# Fitting a helical minibinder to a carrier domain

A nonpolar patch bordered by charges poses a double problem: a binder must cover the hydrocarbon closely while leaving the polar groups around it with water or a suitable partner. The site studied here, on a carrier domain-containing protein from Orrella dioscoreae, was of this kind. All structures and binding effects below were estimated by computation, and none was tested experimentally.

Target sequence: MIRSDLSASQVQQEVRALFAQMLGLPPEHINETEPLSDYGINSVDMIDAAVKLEARFGIQFDPQTLRDLSCRGFADSIRAAGVGA

Starting binder, 63 residues: MKFKDIEELLKKIESILDEKEKKKFKKAIKLFRRMVKKDGDDETFELFYNLFSDYFKEVKKKQ

Folding the sequences together gives this model.
Amino acid sequence: MIRSDLSASQVQQEVRALFAQMLGLPPEHINETEPLSDYGINSVDMIDAAVKLEARFGIQFDPQTLRDLSCRGFADSIRAAGVGA
Amino acid sequence: MKFKDIEELLKKIESILDEKEKKKFKKAIKLFRRMVKKDGDDETFELFYNLFSDYFKEVKKKQ
């Protein structure tokens, strides 16, 4: 199974959808570069979401992911792990 | 900042969580340990310490 069949846009959409569902917001209400903590997600819930993203995409995040905990930051880390073209 | 300092913080957090939140928190601890094993430099420890410290403050505030 190859994860590289997902586009960068599809990865971004899946990440945004996860956090939108978690927050109870429409995805368009989430600014993709805003720190997700600004929307009220605590650090443990953020880490839980990261674990879910690892499982969904079959990857393991590097510690550098912790420097940018935004939808874009997660999507960039997923791309860096080899998911998306 | 060192592993011992984080371990003490984690014990404090666990002691004030209910069972539902403990389960979620233990998953966060697993991720922390994996990342430290893979690439555990001082910056990684500091990032996790800050994350868990903020969580501790938020949980205490709600109690």

The target offered nonpolar V44, I47, V51, P63 and L66, bordered by acidic D45, E54 and D62 and basic R67. The binder faced them with its second and third helices. Each trial made two mutations in the parent, the best design up to that point.

## Helix 2 and the nonpolar patch

Trial 1 changed K to Y at position 24, in helix 2, and E to F at position 43, in helix 3. K24 had lain against target V44 and formed a salt bridge with D45, while E43 had paired with target R67. The sequence was predicted to bind far more loosely. No reliable pose emerged, perhaps because two charge pairs had been removed at once.

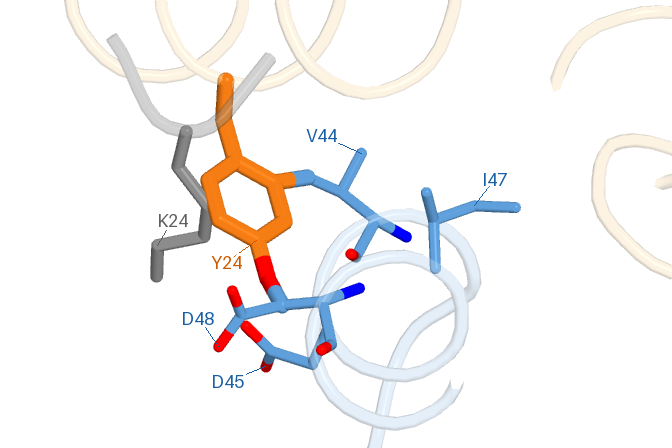
K to Y at position 24 near target V44 and D45, with the old side chain gray, the new one orange and target residues blue. Each close-up shows one of several predicted models, with close polar atoms joined by dashes; a bond that most other predictions lack is treated as absent in the text.

Trial 2 changed I to V at position 6, in helix 1, and L to F at position 31, in helix 2. I6 had made no lasting target contact, whereas L31 had covered target I47 and V51. The variant was predicted to bind far better and became the parent. F31 also reached target A50, binder A28 gained target V44, and binder K38 hydrogen-bonded to the target's F61 backbone. The broader ring probably covered the patch more fully, although V6, still out of contact, may have contributed indirectly.

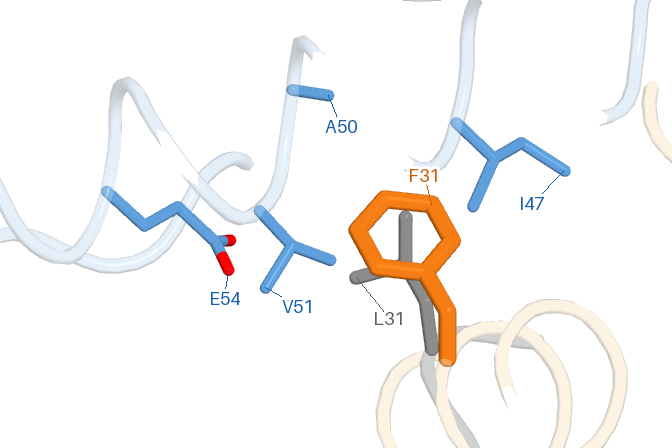
L to F at position 31, with target I47, A50 and V51.

## Helix 3 and the charged rim

Trial 3 changed L to T at position 51 and E to S at position 58, both in helix 3. L51 had touched target S43 and I47, with a backbone hydrogen bond to S43; E58 had only grazed target N42. The pair was predicted to be detrimental. T51 kept the hydrogen bond but lost the packing, and S58 remained marginal. Threonine was probably too short to replace leucine.

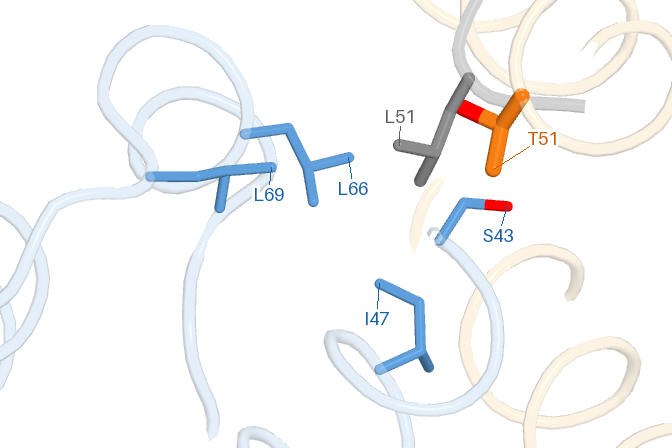
L to T at position 51, with target S43, I47 and L66.

Trial 4 changed R to I at position 34 and F to Y at position 52. R34 had formed a salt bridge with target E54, and F52 had rested on target I47. The predicted change in binding was a large decrease. With no dependable pose, the lost charge pair and a hydroxyl added beside hydrocarbon were both plausible causes.

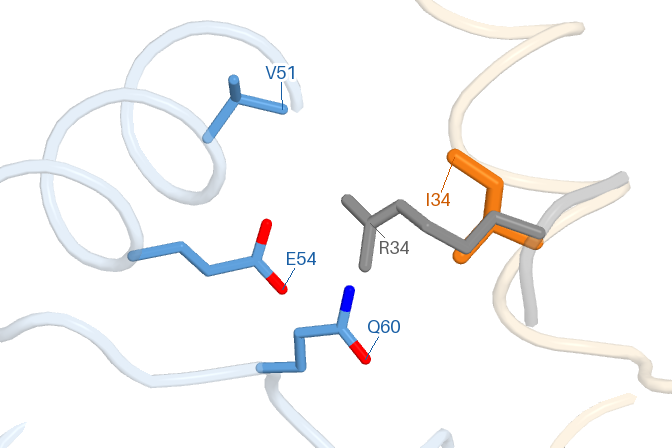
R to I at position 34, laid onto the parent's pose, with target V51, E54 and Q60.

Trial 5 changed L to M at position 47 and K to L at position 62. L47 had contacted target L66, and K62 had lacked a stable partner on the target. The modelled interaction was greatly weakened. M47 touched both L66 and R67, L62 stayed out of contact, and binder A28 and Y55 lost target V44 and N42, respectively. These shifts did not clearly explain so large a drop.

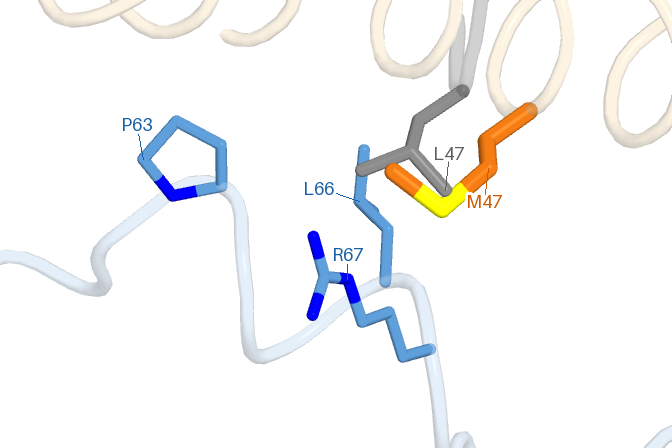
L to M at position 47, with target P63, L66 and R67.

Trial 6 changed K to E at position 24, the partner of target V44 and D45, and E to Q at position 58, at the fringe of target N42. The sequence was predicted to bind about as tightly, and the parent was retained. E24 lost the salt bridge and sat near the like charge of target D48, while Q58 settled against N42. Either the bridge mattered little or the new contact offset its loss.

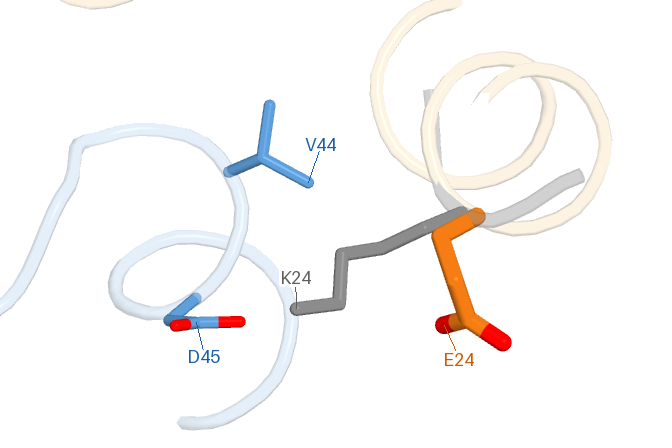
K to E at position 24, with target V44 and D45.

## Aromatic side chains across the interface

Trial 7 changed F to Y at position 31 and T to L at position 44. F31 had covered target I47, A50 and V51, and T44 had touched target P63. The variant was predicted to bind far worse. Y31 kept those contacts and hydrogen-bonded to target E54, and L44 still met P63. However, binder F25, K38 and F48 lost contacts, suggesting that the added bulk disturbed the wider fit.

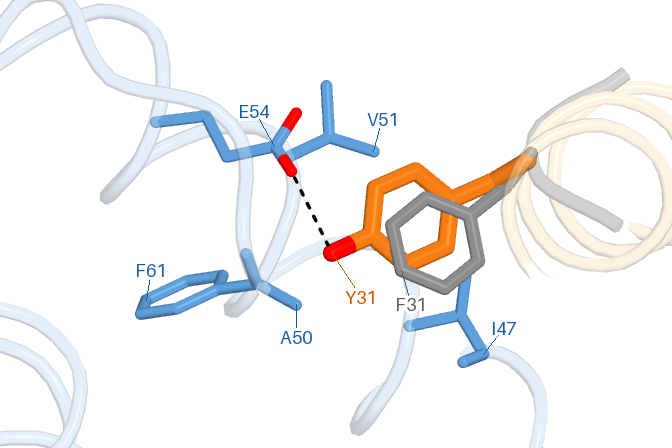
F to Y at position 31, with target I47, A50, V51 and E54.

Trial 8 changed F to Y at position 25, which had leaned on target V44, and F back to L at position 31, over target I47, A50 and V51. The combination was predicted to be strongly detrimental. Y25 scarcely reached V44, and L31 kept only I47. The contacts that binder A28 and K38 had gained in trial 2 vanished too, supporting a role for F31, though Y25 may have shared the blame.

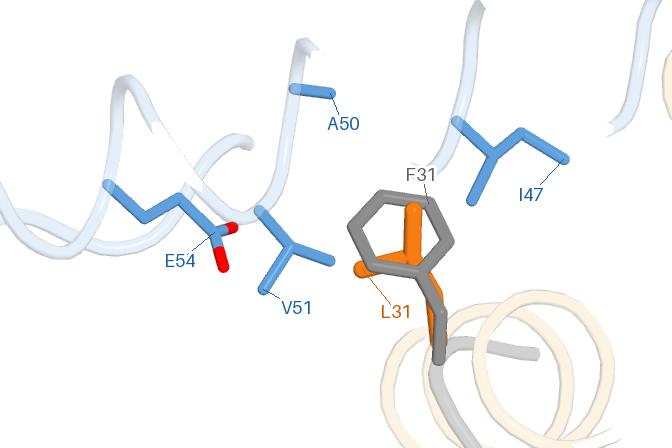
F to L at position 31, with target I47, A50 and V51.

Trial 9 changed E to P at position 43 and Y to F at position 55. E43 had paired with target R67, and Y55 had lain against target N42 and V44. Predicted binding fell steeply. P43 touched target P63 but could form no salt bridge, and F55 held no consistent contact. Both ends of helix 3 had apparently lost useful interactions.

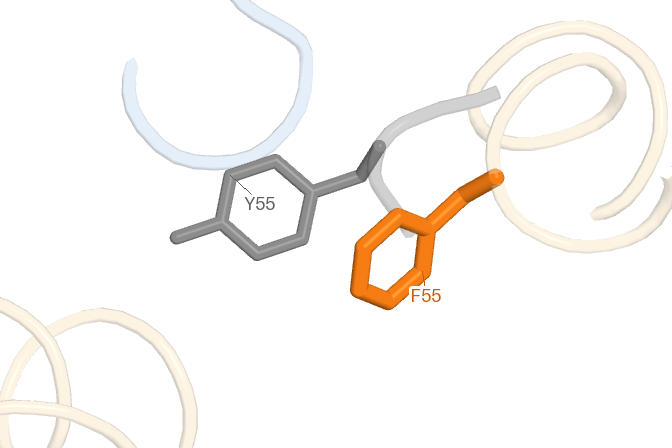
Y to F at position 55, with the parent laid onto the new pose and no target residue close enough to draw.

Trial 10 changed F to A at position 25, beside target V44, and M to W at position 35, which had touched target F61, D62 and P63. The computed interaction was much weakened. A25 hardly met V44. W35 added target L66 and a hydrogen bond to the F61 backbone, but binder K38 lost its own bond there, and binder D39 approached the like charge of target D62. Tryptophan's gains probably could not repay these losses.

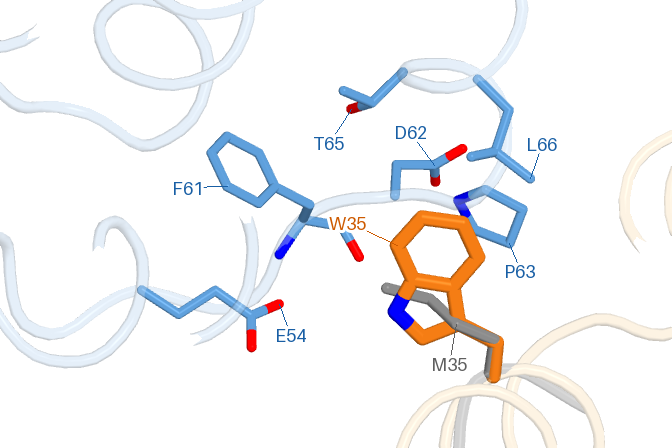
M to W at position 35, with target F61, D62, P63 and L66.

Trial 11 changed L to V at position 51, next to target S43 and I47, and Y to H at position 55, next to target N42 and V44. The sequence was predicted to bind far more loosely. H55 kept its partners and added S43, but V51 lost I47 and the backbone hydrogen bond, and binder F52 also left I47. As with threonine, a short, β-branched residue seemed a poor fit at position 51.

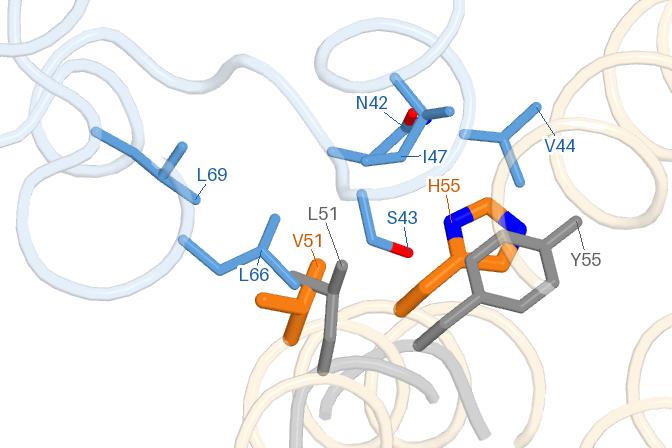
L to V at position 51 and Y to H at position 55, with target N42, S43, V44 and I47.

Trial 12 changed F to W at position 52, on target I47, and E to K at position 58, just within reach of target N42. The variant was predicted to bind worse. W52 still met I47, and K58 only brushed target I41 and N42, so the contacts offered no clear explanation.

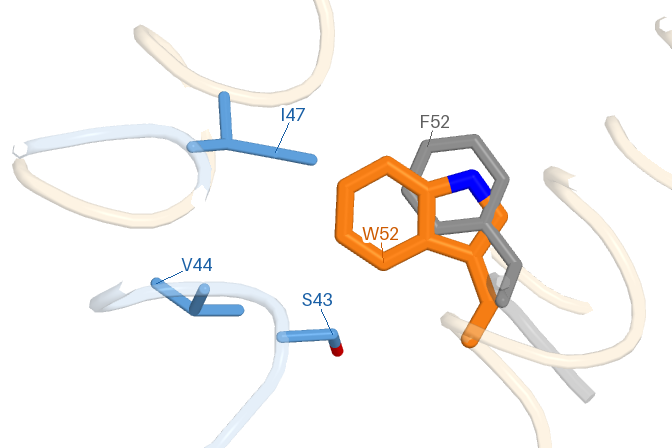
F to W at position 52, with target S43, V44 and I47.

## The polar margins

Trial 13 changed E to K at position 43, the partner of target R67, and D to Y at position 54, which had skimmed target S43. The mutations were predicted to be highly detrimental, and no trustworthy pose was found. Lysine facing arginine would turn attraction into repulsion, although the bulky tyrosine could also have interfered.

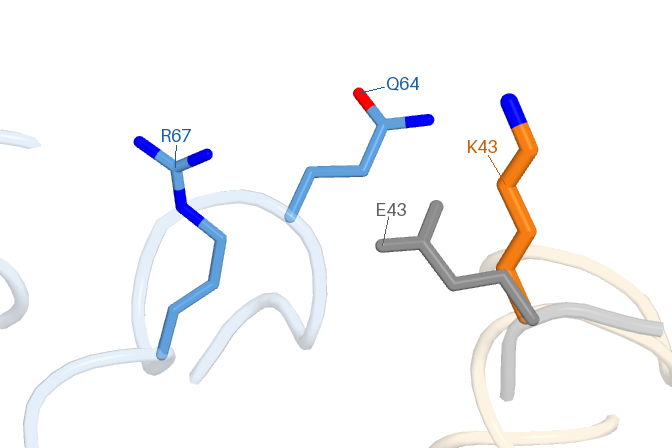
E to K at position 43, with target Q64 and R67.

Trial 14 changed A to F at position 28 and R to Q at position 34. A28 had nestled against target V44 and I47, and R34 had paired with target E54. Predicted binding dropped sharply, leaving the pose uncertain. A ring may not have fitted alanine's space, and glutamine, like isoleucine earlier, lacked the charge for a salt bridge.

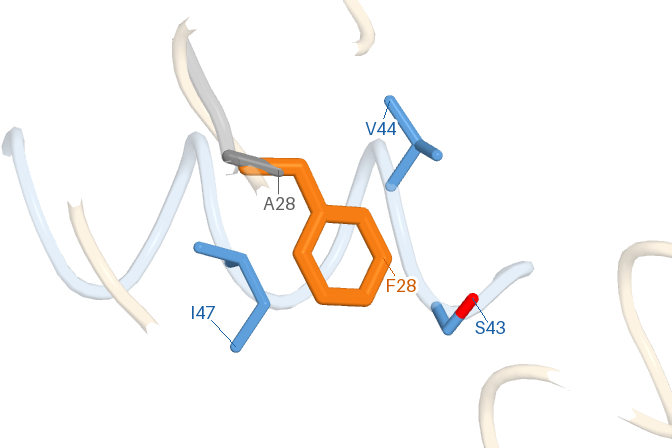
A to F at position 28, with target S43, V44 and I47.

Trial 15 changed E to M at position 58, which had barely met target N42, and K to A at position 62, which had held no regular contact. The modelled interaction was severely weakened. Neither new residue engaged the target, while binder L51 lost its hydrogen bond to target S43 and binder A28 lost target V44. Why such peripheral mutations cost so much was unclear.

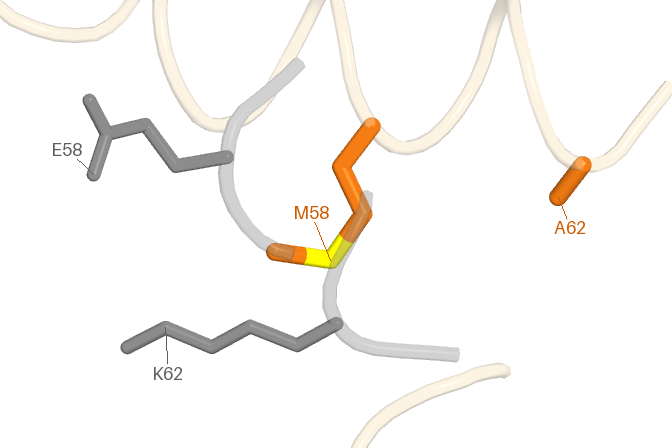
E to M at position 58 and K to A at position 62, with the parent laid onto the new pose and no target residue close enough to draw.

Trial 16 changed F to I at position 31, over target I47, A50 and V51, and K to T at position 38. K38 had hydrogen-bonded to the target backbone at Q60 and F61 and paired with D62. The sequence was predicted to bind much more loosely. I31 missed A50, and T38 lost all of lysine's contacts. Both replacements probably lacked the necessary reach.

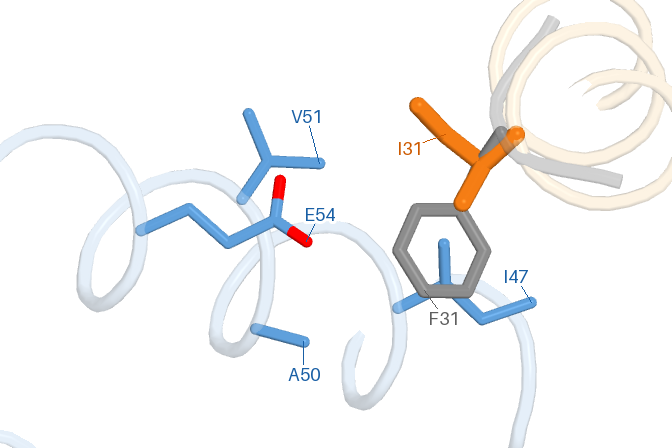
F to I at position 31, with target I47, A50 and V51.

Trial 17 changed E to D at position 43, opposite target R67, and E to W at position 58, at the edge of target N42. The variant was predicted to bind better and became the parent. D43 preserved the salt bridge, and W58 packed against N42. The broad indole may have extended the interface, but its effect could not be separated from that of the shorter acid.

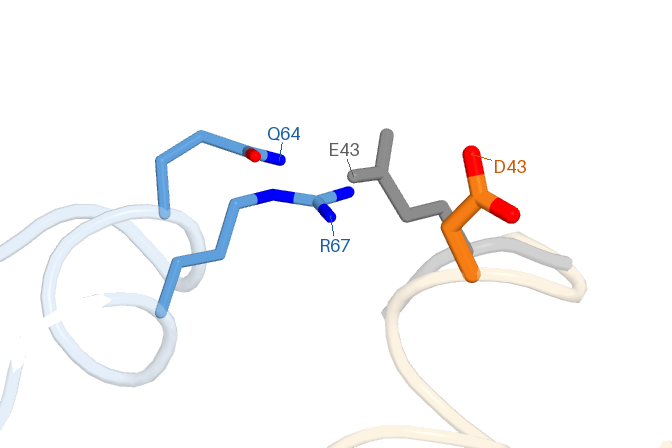
E to D at position 43, with target Q64 and R67.

## The interface as a whole

The best design came from trial 17 and was predicted to bind far better than the starting binder, in a confidently modelled pose. It carried V6 and F31 from trial 2, together with D43 and W58.

Final binder: MKFKDVEELLKKIESILDEKEKKKFKKAIKFFRRMVKKDGDDDTFELFYNLFSDYFKWVKKKQ

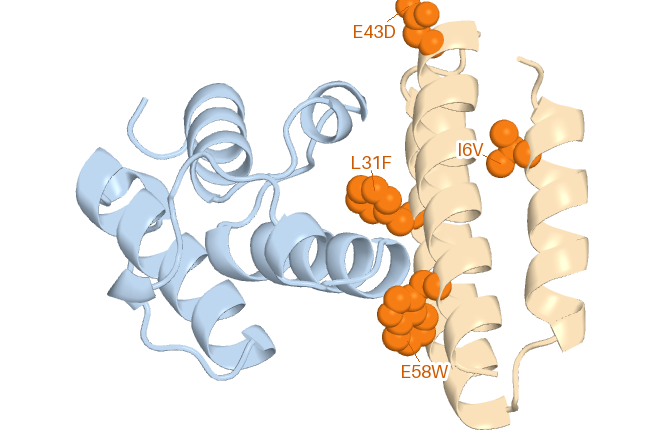
The final complex, with the target pale blue, the binder pale orange and side chains that differ from the start as orange spheres.

Because mutations came in pairs, preferences at single positions remained inferences. At the centre, the predictions favored phenylalanine at binder position 31 over target I47 and V51, a small residue at 28, phenylalanines at 25 and 52, and leucine at 51. Binder M35, T44, L47 and F48 completed the cover over target P63 and L66.

At the rim, they favored an acid at binder position 43 facing target R67, arginine at 34 facing target E54, and lysine at 38 reaching the target's F61 backbone. Tyrosine at 55 and tryptophan at 58 suited target N42, while the charge at binder position 24 appeared more negotiable. The models argued against removing the charges at 34, 38 or 43, shortening the side chain at 51, adding bulk at 28 or 35, and putting hydroxyls on the central phenylalanines.